Scientist: The target is a DUF1801 domain-containing protein from Ideonella: MDEGAAAVQAWIEDWPDAAVRQRLRDIRALLQRCVPDGQERLSYRMPTMFRGGVVLHYAAFQQHIGLYPPVRDAALRARLAPWAGPKGNLQLRHDQPLPMDLIEAVVRARLAEQRR

The starting binder is a nanobody, numbered sequentially along its chain: QVQLVESGGGPVEAGGSLRLSCAASGRTSDNFAMAWFRQAPGKEREFLSVLRWSDGSTSIADSVKGRFTMSRDPAKITVYLQMNGLKPEDTAVYYCAALLEDLVDDINRYGYLKDWGQGTQVTVSS

Predicted complex (target, then binder):
């Protein structure tokens, strides 16, 4: 395990709420599956998947998990609106089910946005 | 990776002023912000202010509004915290942080942040 992946794992496992830790693990696993040649590290003090550039930052807060940055695809942004904050960042509340199919769509859109 | 250096702290009498500096180096994204926090002995780290680098706009915590002002030097990645009307209650270690601009709405929950630098000590005597 490289130093970046170890730092991400430690960050996640240090989170106090066990249910939130599992959500973070689930998002991490989805990112690893979608970006098998990606690199993980902490960036701006939060777990981040890279593939050349940032694919996605993710972090837990008191009431939600945040995903950054927003996707640019307008159709996908419209589908994400129920979970979107004011600037389009996703706020995935701990008291609601994780929309894993939509999170996967976000990851794939972010990967497509990095192509030229 | 951004490296930050805080400076400008020291002893000051109540009612006095200080100007803190935070110089950033290394790689930054287009959508970043710089923020000031402080931590008094035995207390949780407290958000004070944030400056969005994209447009230079700032937000100040209610607890210091009217006394503290944040600004930047656009020629280099440096932000300042001007502190006026200092009180003994302002005694703390002051910290600078770089963040994704998108996190500004959640900044009051940054108590989970790790790897804070040394900070700069401000000591206000009565």
């Amino acid at each position: 395990m490289d130093e970046g992946a170890a730092a991400v794992q430690a960050w996640i496992e240090d989170w106090p709420d066990a249910a939130v830790r599992q959500r973070l693990r689930d998002i991490r696993a989805l990112l690893q599956r979608c970006v098998p040649d990606g690199q993980e590290r902490l960036s701006y003090r939060m777990p981040t998947m890279f593939r050349g550039g940032v694919v996605l930052h993710y972090a837990a807060f008191q009431q939600h998990i945040g995903l950054y940055p927003p996707v640019r695809d307008a159709a996908l942004r419209a589908r994400l609106a129920p979970w979107a904050g004011p600037k389009g960042n996703l706020q995935l509340r701990h008291d609601q089910p994780l929309p894993m199919d939509l999170i996967e769509a976000v990851v794939r859109a972010r990967l497509a946005e990095q192509r030229r | 990776q951004v490296q930050l250096v805080e400076s400008g702290g020291g002893p000051v009498e109540a009612g006095g002023s200080l100007r803190l500096s935070c110089a950033a180096s290394g790689r930054t994204s287009d959508n970043f912000a710089m923020a000031w926090f402080r931590q008094a002995p035995g207390k949780e780290r407290e958000f004070l202010s944030v400056l969005r680098w994209s447009d230079g706009s700032t937000s100040i915590a209610d607890s210091v509004k009217g006394r503290f002002t944040m600004s930047r030097d656009p020629a280099k990645i440096t932000v300042y915290l001007q502190m006026n009307g200092l009180k003994p209650e302002d005694t703390a270690v002051y910290y600078c942080a770089a963040l994704l601009e998108d996190l500004v709405d959640d900044i009051n929950r940054y108590g989970y942040l790790k790897d804070w630098g040394q900070g700069t000590q401000v000591t206000v005597s009565s």

All structures and binding effects discussed here are computed predictions, not experimental measurements.

What does L100→D/D105→E/D106→I do in the binder's CDR3 loop?

Colleague: That variant is a poorer predicted binder, so the starting design remains the baseline. Binder L100 originally nestles against target Y44, M46, H57 and Y68, while binder D106 hydrogen-bonds to target H64 and Y68, and D105 has no stable partner. The variant cannot be placed reliably on the target. Burying a charge at 100 is a plausible cause, but the mutations are not separated here.

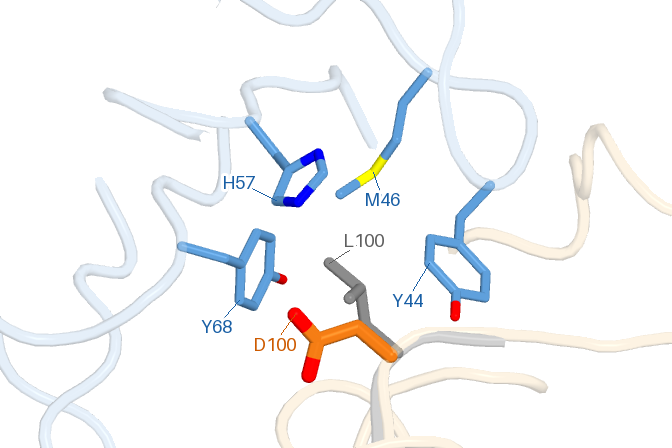
L100→D overlaid on the baseline pose near target Y44, M46, H57 and Y68, with the old side chain gray, the new one orange and target residues blue. Only one of the repeated predictions is pictured each time, with dashes for its possible hydrogen bonds; the text follows the consensus of the predictions, so the two can differ.

Scientist: What about S29→L, in CDR1?

Colleague: Predicted binding is about the same, and the baseline keeps serine. Both residues form a backbone hydrogen bond with target Y44. Leucine exchanges serine's additional hydrogen bond for packing against that tyrosine, apparently an even trade.

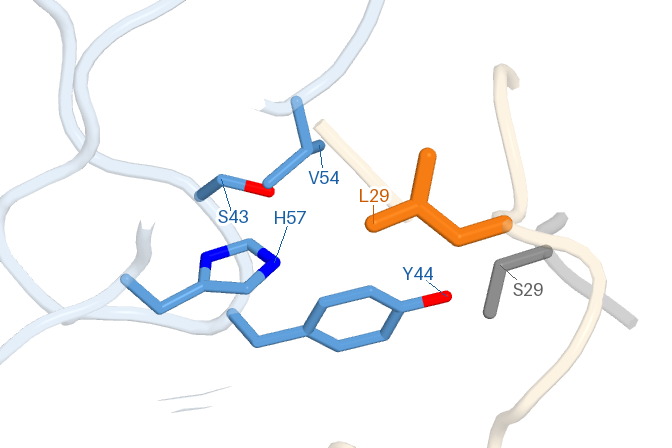
S29→L beside target S43, Y44, V54 and H57.

Scientist: How does R109→W fare in CDR3?

Colleague: It gives a better predicted binder and becomes the baseline. Arginine and tryptophan both only graze target F61, so direct contact doesn't explain the gain. Elsewhere, binder D105 now meets target K87 and binder Y112 hydrogen-bonds to the backbone of target Y44, while binder D102 loses its packing against target N89. The mutation may act through the way the loop settles.

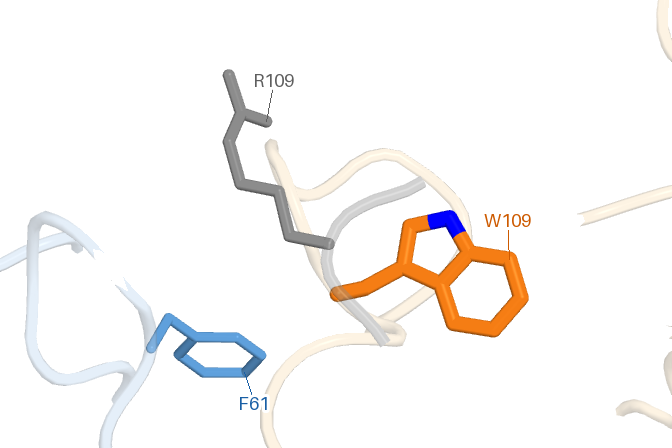
R109→W near target F61, with the old binder overlaid on the new pose.

Scientist: And D106→A on that baseline?

Colleague: The result is a poorer predicted binder, and the baseline is unchanged. Here the aspartate hydrogen-bonds to target H64, Y68 and Q91, whereas alanine finds no lasting contact. The pose shifts, bringing binder W109 against target F61 and Q62 but costing, among other contacts, a hydrogen bond from binder S29 to target Y44. The aspartate's polar network seems to anchor this arrangement.

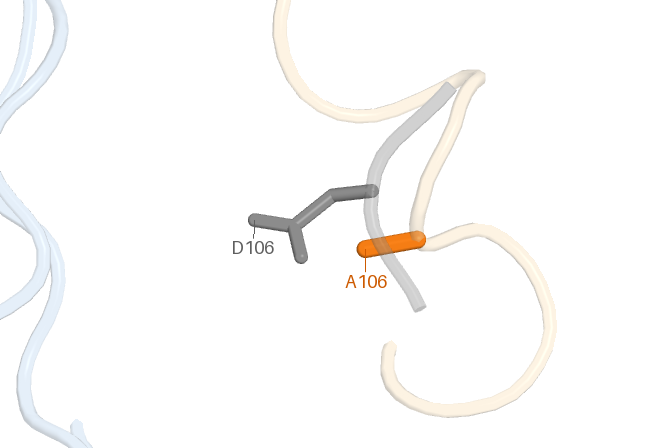
D106→A, with the old binder overlaid on the new pose and no target residue close enough to draw.

Scientist: What happens with L103→I/G111→K/Y112→F?

Colleague: This is a better predicted binder, and all three CDR3 mutations carry forward. Binder I103 keeps leucine's contacts with target M46 and Y68 and adds F61. Binder Y112 lies against target R45, M46, A59 and F61 and hydrogen-bonds to the Y44 backbone; phenylalanine gives up that bond and sits against target W15, F61 and Q62. Binder G111 skims target F61, while K111 has no regular partner.

Binder V2, A97 and D115 also gain packing against target Y44, R45 and L42, respectively, though some other contacts disappear. A better nonpolar fit around target F61 could explain the gain, but no single mutation can take the credit.

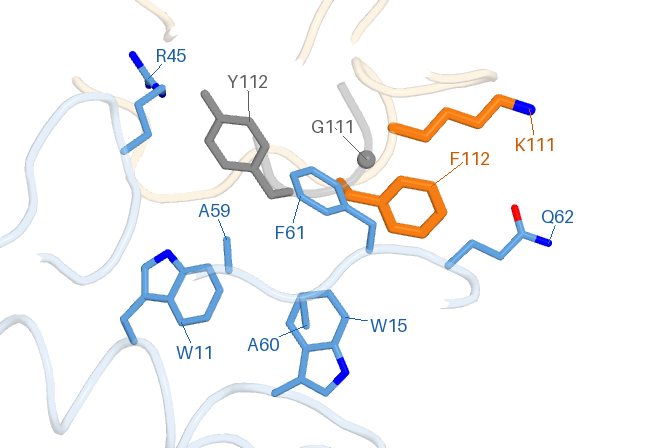
Y112→F and G111→K with target W11, W15, R45, A59, A60, F61 and Q62.

Scientist: What does A98→P do, near the start of CDR3?

Colleague: It makes a poorer predicted binder, so alanine stays. A98 rests against target Y44, whereas proline only brushes Y44 and R45. Binder A97 and W116 lose their packing against target R45, as does binder D115 against target L42. Proline restricts the backbone and lacks an amide hydrogen, which may distort the base of the loop.

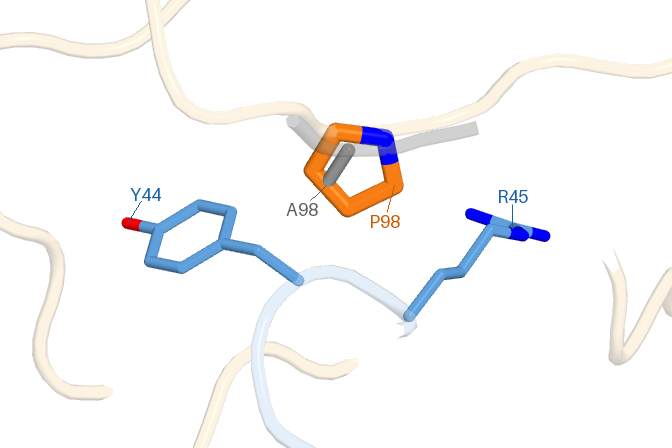
A98→P beside target Y44 and R45.

Scientist: And next door, L99→T?

Colleague: That is a much poorer predicted binder and is dropped. Leucine has only marginal contact with target Y44 and R45. Threonine adds a hydrogen bond to the Y44 backbone, but binder A97, F112 and K114 lose packing against target R45, Q62 and W11, respectively. Perhaps the loop needs a larger, nonpolar side chain here to support its shape.

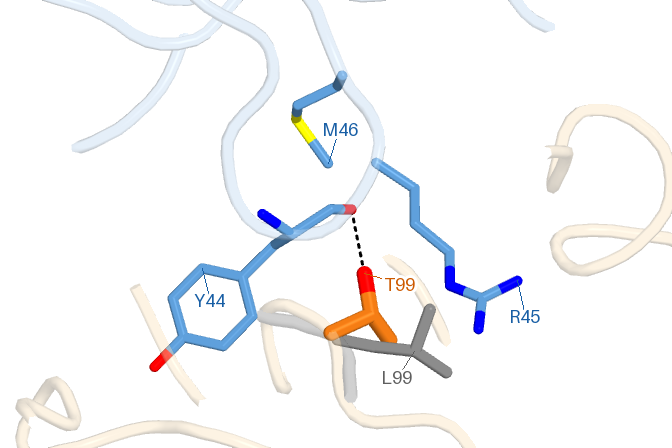
L99→T near target Y44, R45 and M46.

Scientist: What does D106→A do on the current baseline?

Colleague: This time it yields a better predicted binder and is kept. In this baseline the aspartate hardly reaches target H64, Y68 and Q91, so it has no hydrogen bonds there to lose, and alanine packs against target F61. A carboxylate is costly to strip of water without polar partners, which may explain why the same mutation has opposite effects in the two backgrounds.

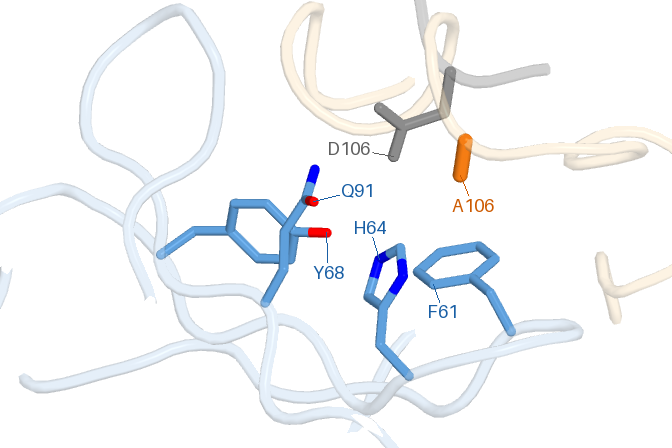
D106→A with target F61, H64, Y68 and Q91.

Scientist: How about D115→N, at the end of CDR3?

Colleague: It is a comparable predicted binder, and the baseline stays put. Asparagine preserves the backbone hydrogen bond to target R45 and loses the packing against target L42. Neither that packing nor the negative charge appears essential.

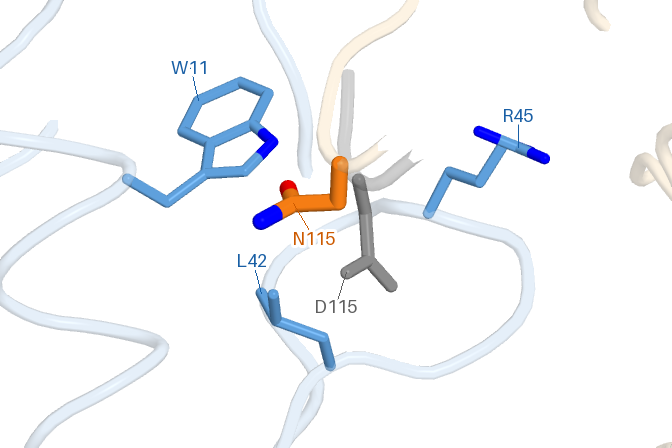
D115→N near target W11, L42 and R45.

Scientist: And the combination L99→I/D115→N?

Colleague: Together they make a better predicted binder, which becomes the baseline. Like leucine, I99 only grazes target Y44 and R45. Binder N115 keeps its backbone bond to R45, and binder D105 gains contact with target P86. Since D115→N alone is neutral, isoleucine probably supplies the benefit, by itself or in concert with asparagine. Its own contacts don't reveal how.

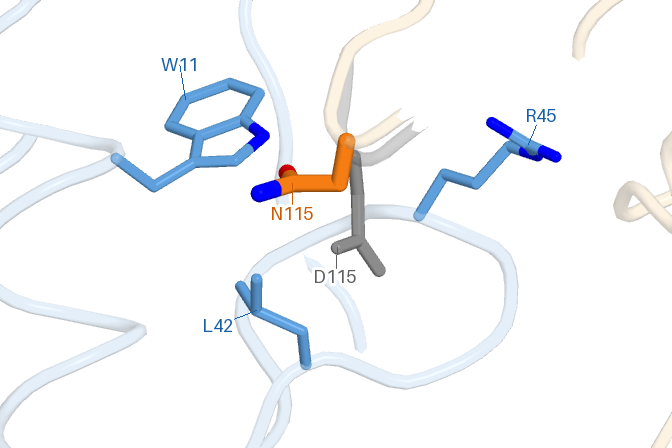
D115→N in the double variant, with target W11, L42 and R45.

Scientist: What comes of I99→F?

Colleague: A far poorer predicted binder, so I99 is retained. Phenylalanine just skims target Y44 and no longer reaches R45, and the neighbouring binder A98 loses its packing against Y44. The bulky ring may disturb the loop's base, suggesting that shape matters here as well as hydrophobicity.

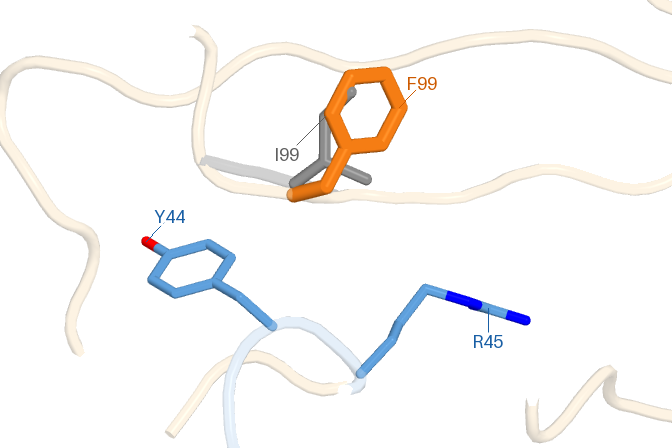
I99→F beside target Y44 and R45.

Scientist: What about A98→G/D102→G?

Colleague: The pair gives a much poorer predicted binder and is set aside. Binder A98 packs against target Y44 and binder D102 against target Y68, and both contacts become faint with glycine. Lost packing and a floppier backbone could each contribute, but the effect can't be assigned to either position.

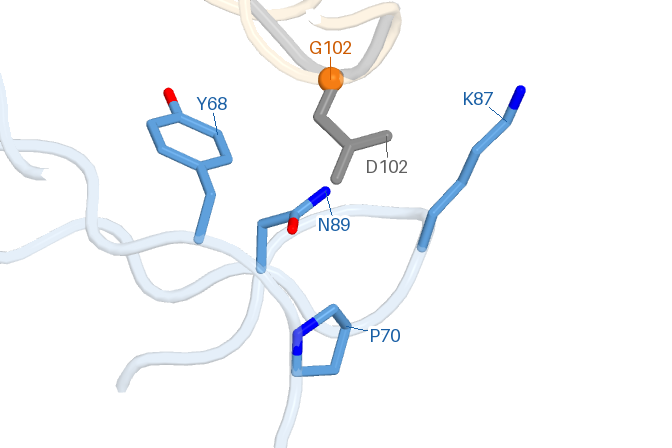
D102→G near target Y68, P70, K87 and N89.

Scientist: How does I99→L/I103→L compare?

Colleague: Restoring both leucines produces a far poorer predicted binder, so the isoleucines stay. Position 99 remains at the fringe of target Y44, and L103 keeps the contacts with target F61 and Y68, even adding M46. However, binder D105 loses its packing against target P86, and binder N108 its hydrogen bond to target Q62. Isoleucine branches closer to the backbone, which may help set the loop's shape at one or both positions.

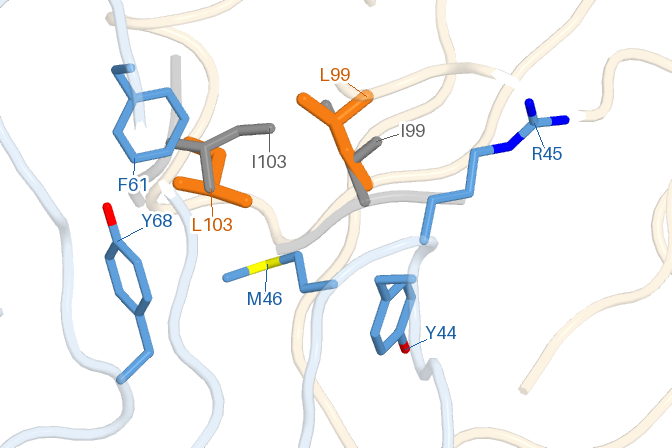
I103→L and I99→L with target Y44, R45, M46, F61 and Y68.

Scientist: What does L100→D do by itself?

Colleague: It is a much poorer predicted binder and is not adopted. Leucine fills the patch formed by target Y44, M46, H57 and Y68, and with aspartate no dependable binding pose emerges. This isolates position 100, where a short, charged side chain probably cannot replace a hydrocarbon against aromatic rings and methionine.

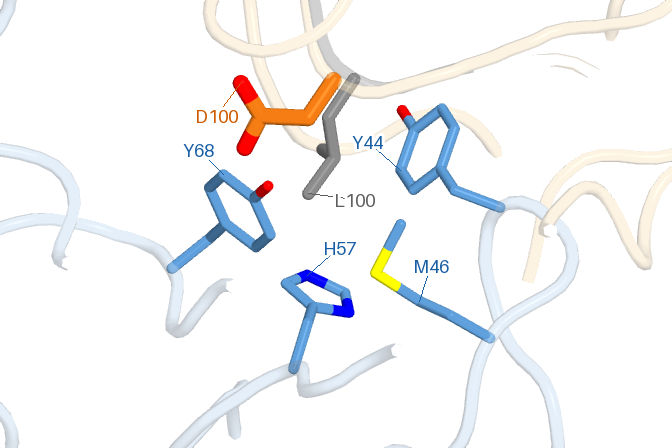
L100→D overlaid on the baseline pose, with target Y44, M46, H57 and Y68.

Scientist: And A98→W/I103→V?

Colleague: This variant is also a far poorer predicted binder, leaving the baseline as it is. Binder A98 sits against target Y44, and binder I103 against target F61 and Y68, but the variant's placement is too uncertain to describe new contacts. Tryptophan might crowd the first site, or valine underfill the second.

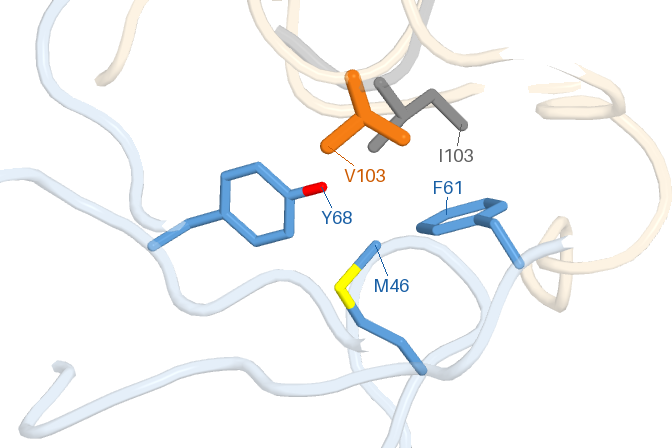
I103→V overlaid on the baseline pose, with target M46, F61 and Y68.

Scientist: Which design comes out best overall?

Colleague: The one carrying L99→I/L103→I/D106→A/R109→W/G111→K/Y112→F/D115→N. It is a far better predicted binder than the start, with a confidently modelled interface. Its sequence is: QVQLVESGGGPVEAGGSLRLSCAASGRTSDNFAMAWFRQAPGKEREFLSVLRWSDGSTSIADSVKGRFTMSRDPAKITVYLQMNGLKPEDTAVYYCAAILEDIVDAINWYKFLKNWGQGTQVTVSS

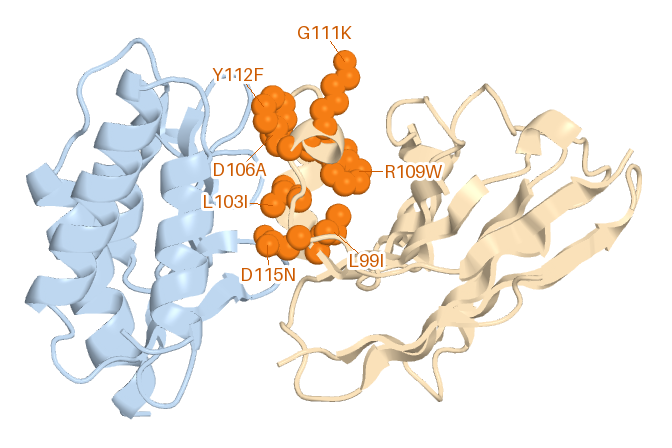
The whole final complex, with the target pale blue, the binder pale orange and side chains that differ from the start as orange spheres.

Scientist: So what does this target want from a binder?

Colleague: The predictions favor a nonpolar core in CDR3: leucine at 100 against target Y44, M46, H57 and Y68, with binder I103, A106 and F112 gathered around target F61. Alanine at 106 is favored only in the background where aspartate has already lost its hydrogen bonds. Target Y44 is also surrounded by binder V2, S29, F32 and a small alanine at 98, and isoleucine suits 99 despite scarcely touching the target.

Polar contacts border that core. Binder C96, K114 and N115 form backbone hydrogen bonds with target R45, and binder N108 hydrogen-bonds to target Q62. Salt bridges join binder K114 to target D14 and binder E101 to target K87, though no variant tests them.

The predictions argue against aspartate at 100, proline at 98, and threonine or phenylalanine at 99. They also disfavor three combinations: glycines at 98 and 102, leucines at 99 and 103, and tryptophan at 98 with valine at 103. Overall, they favor side chains that preserve the fit of the whole loop over those that add a local contact at its expense.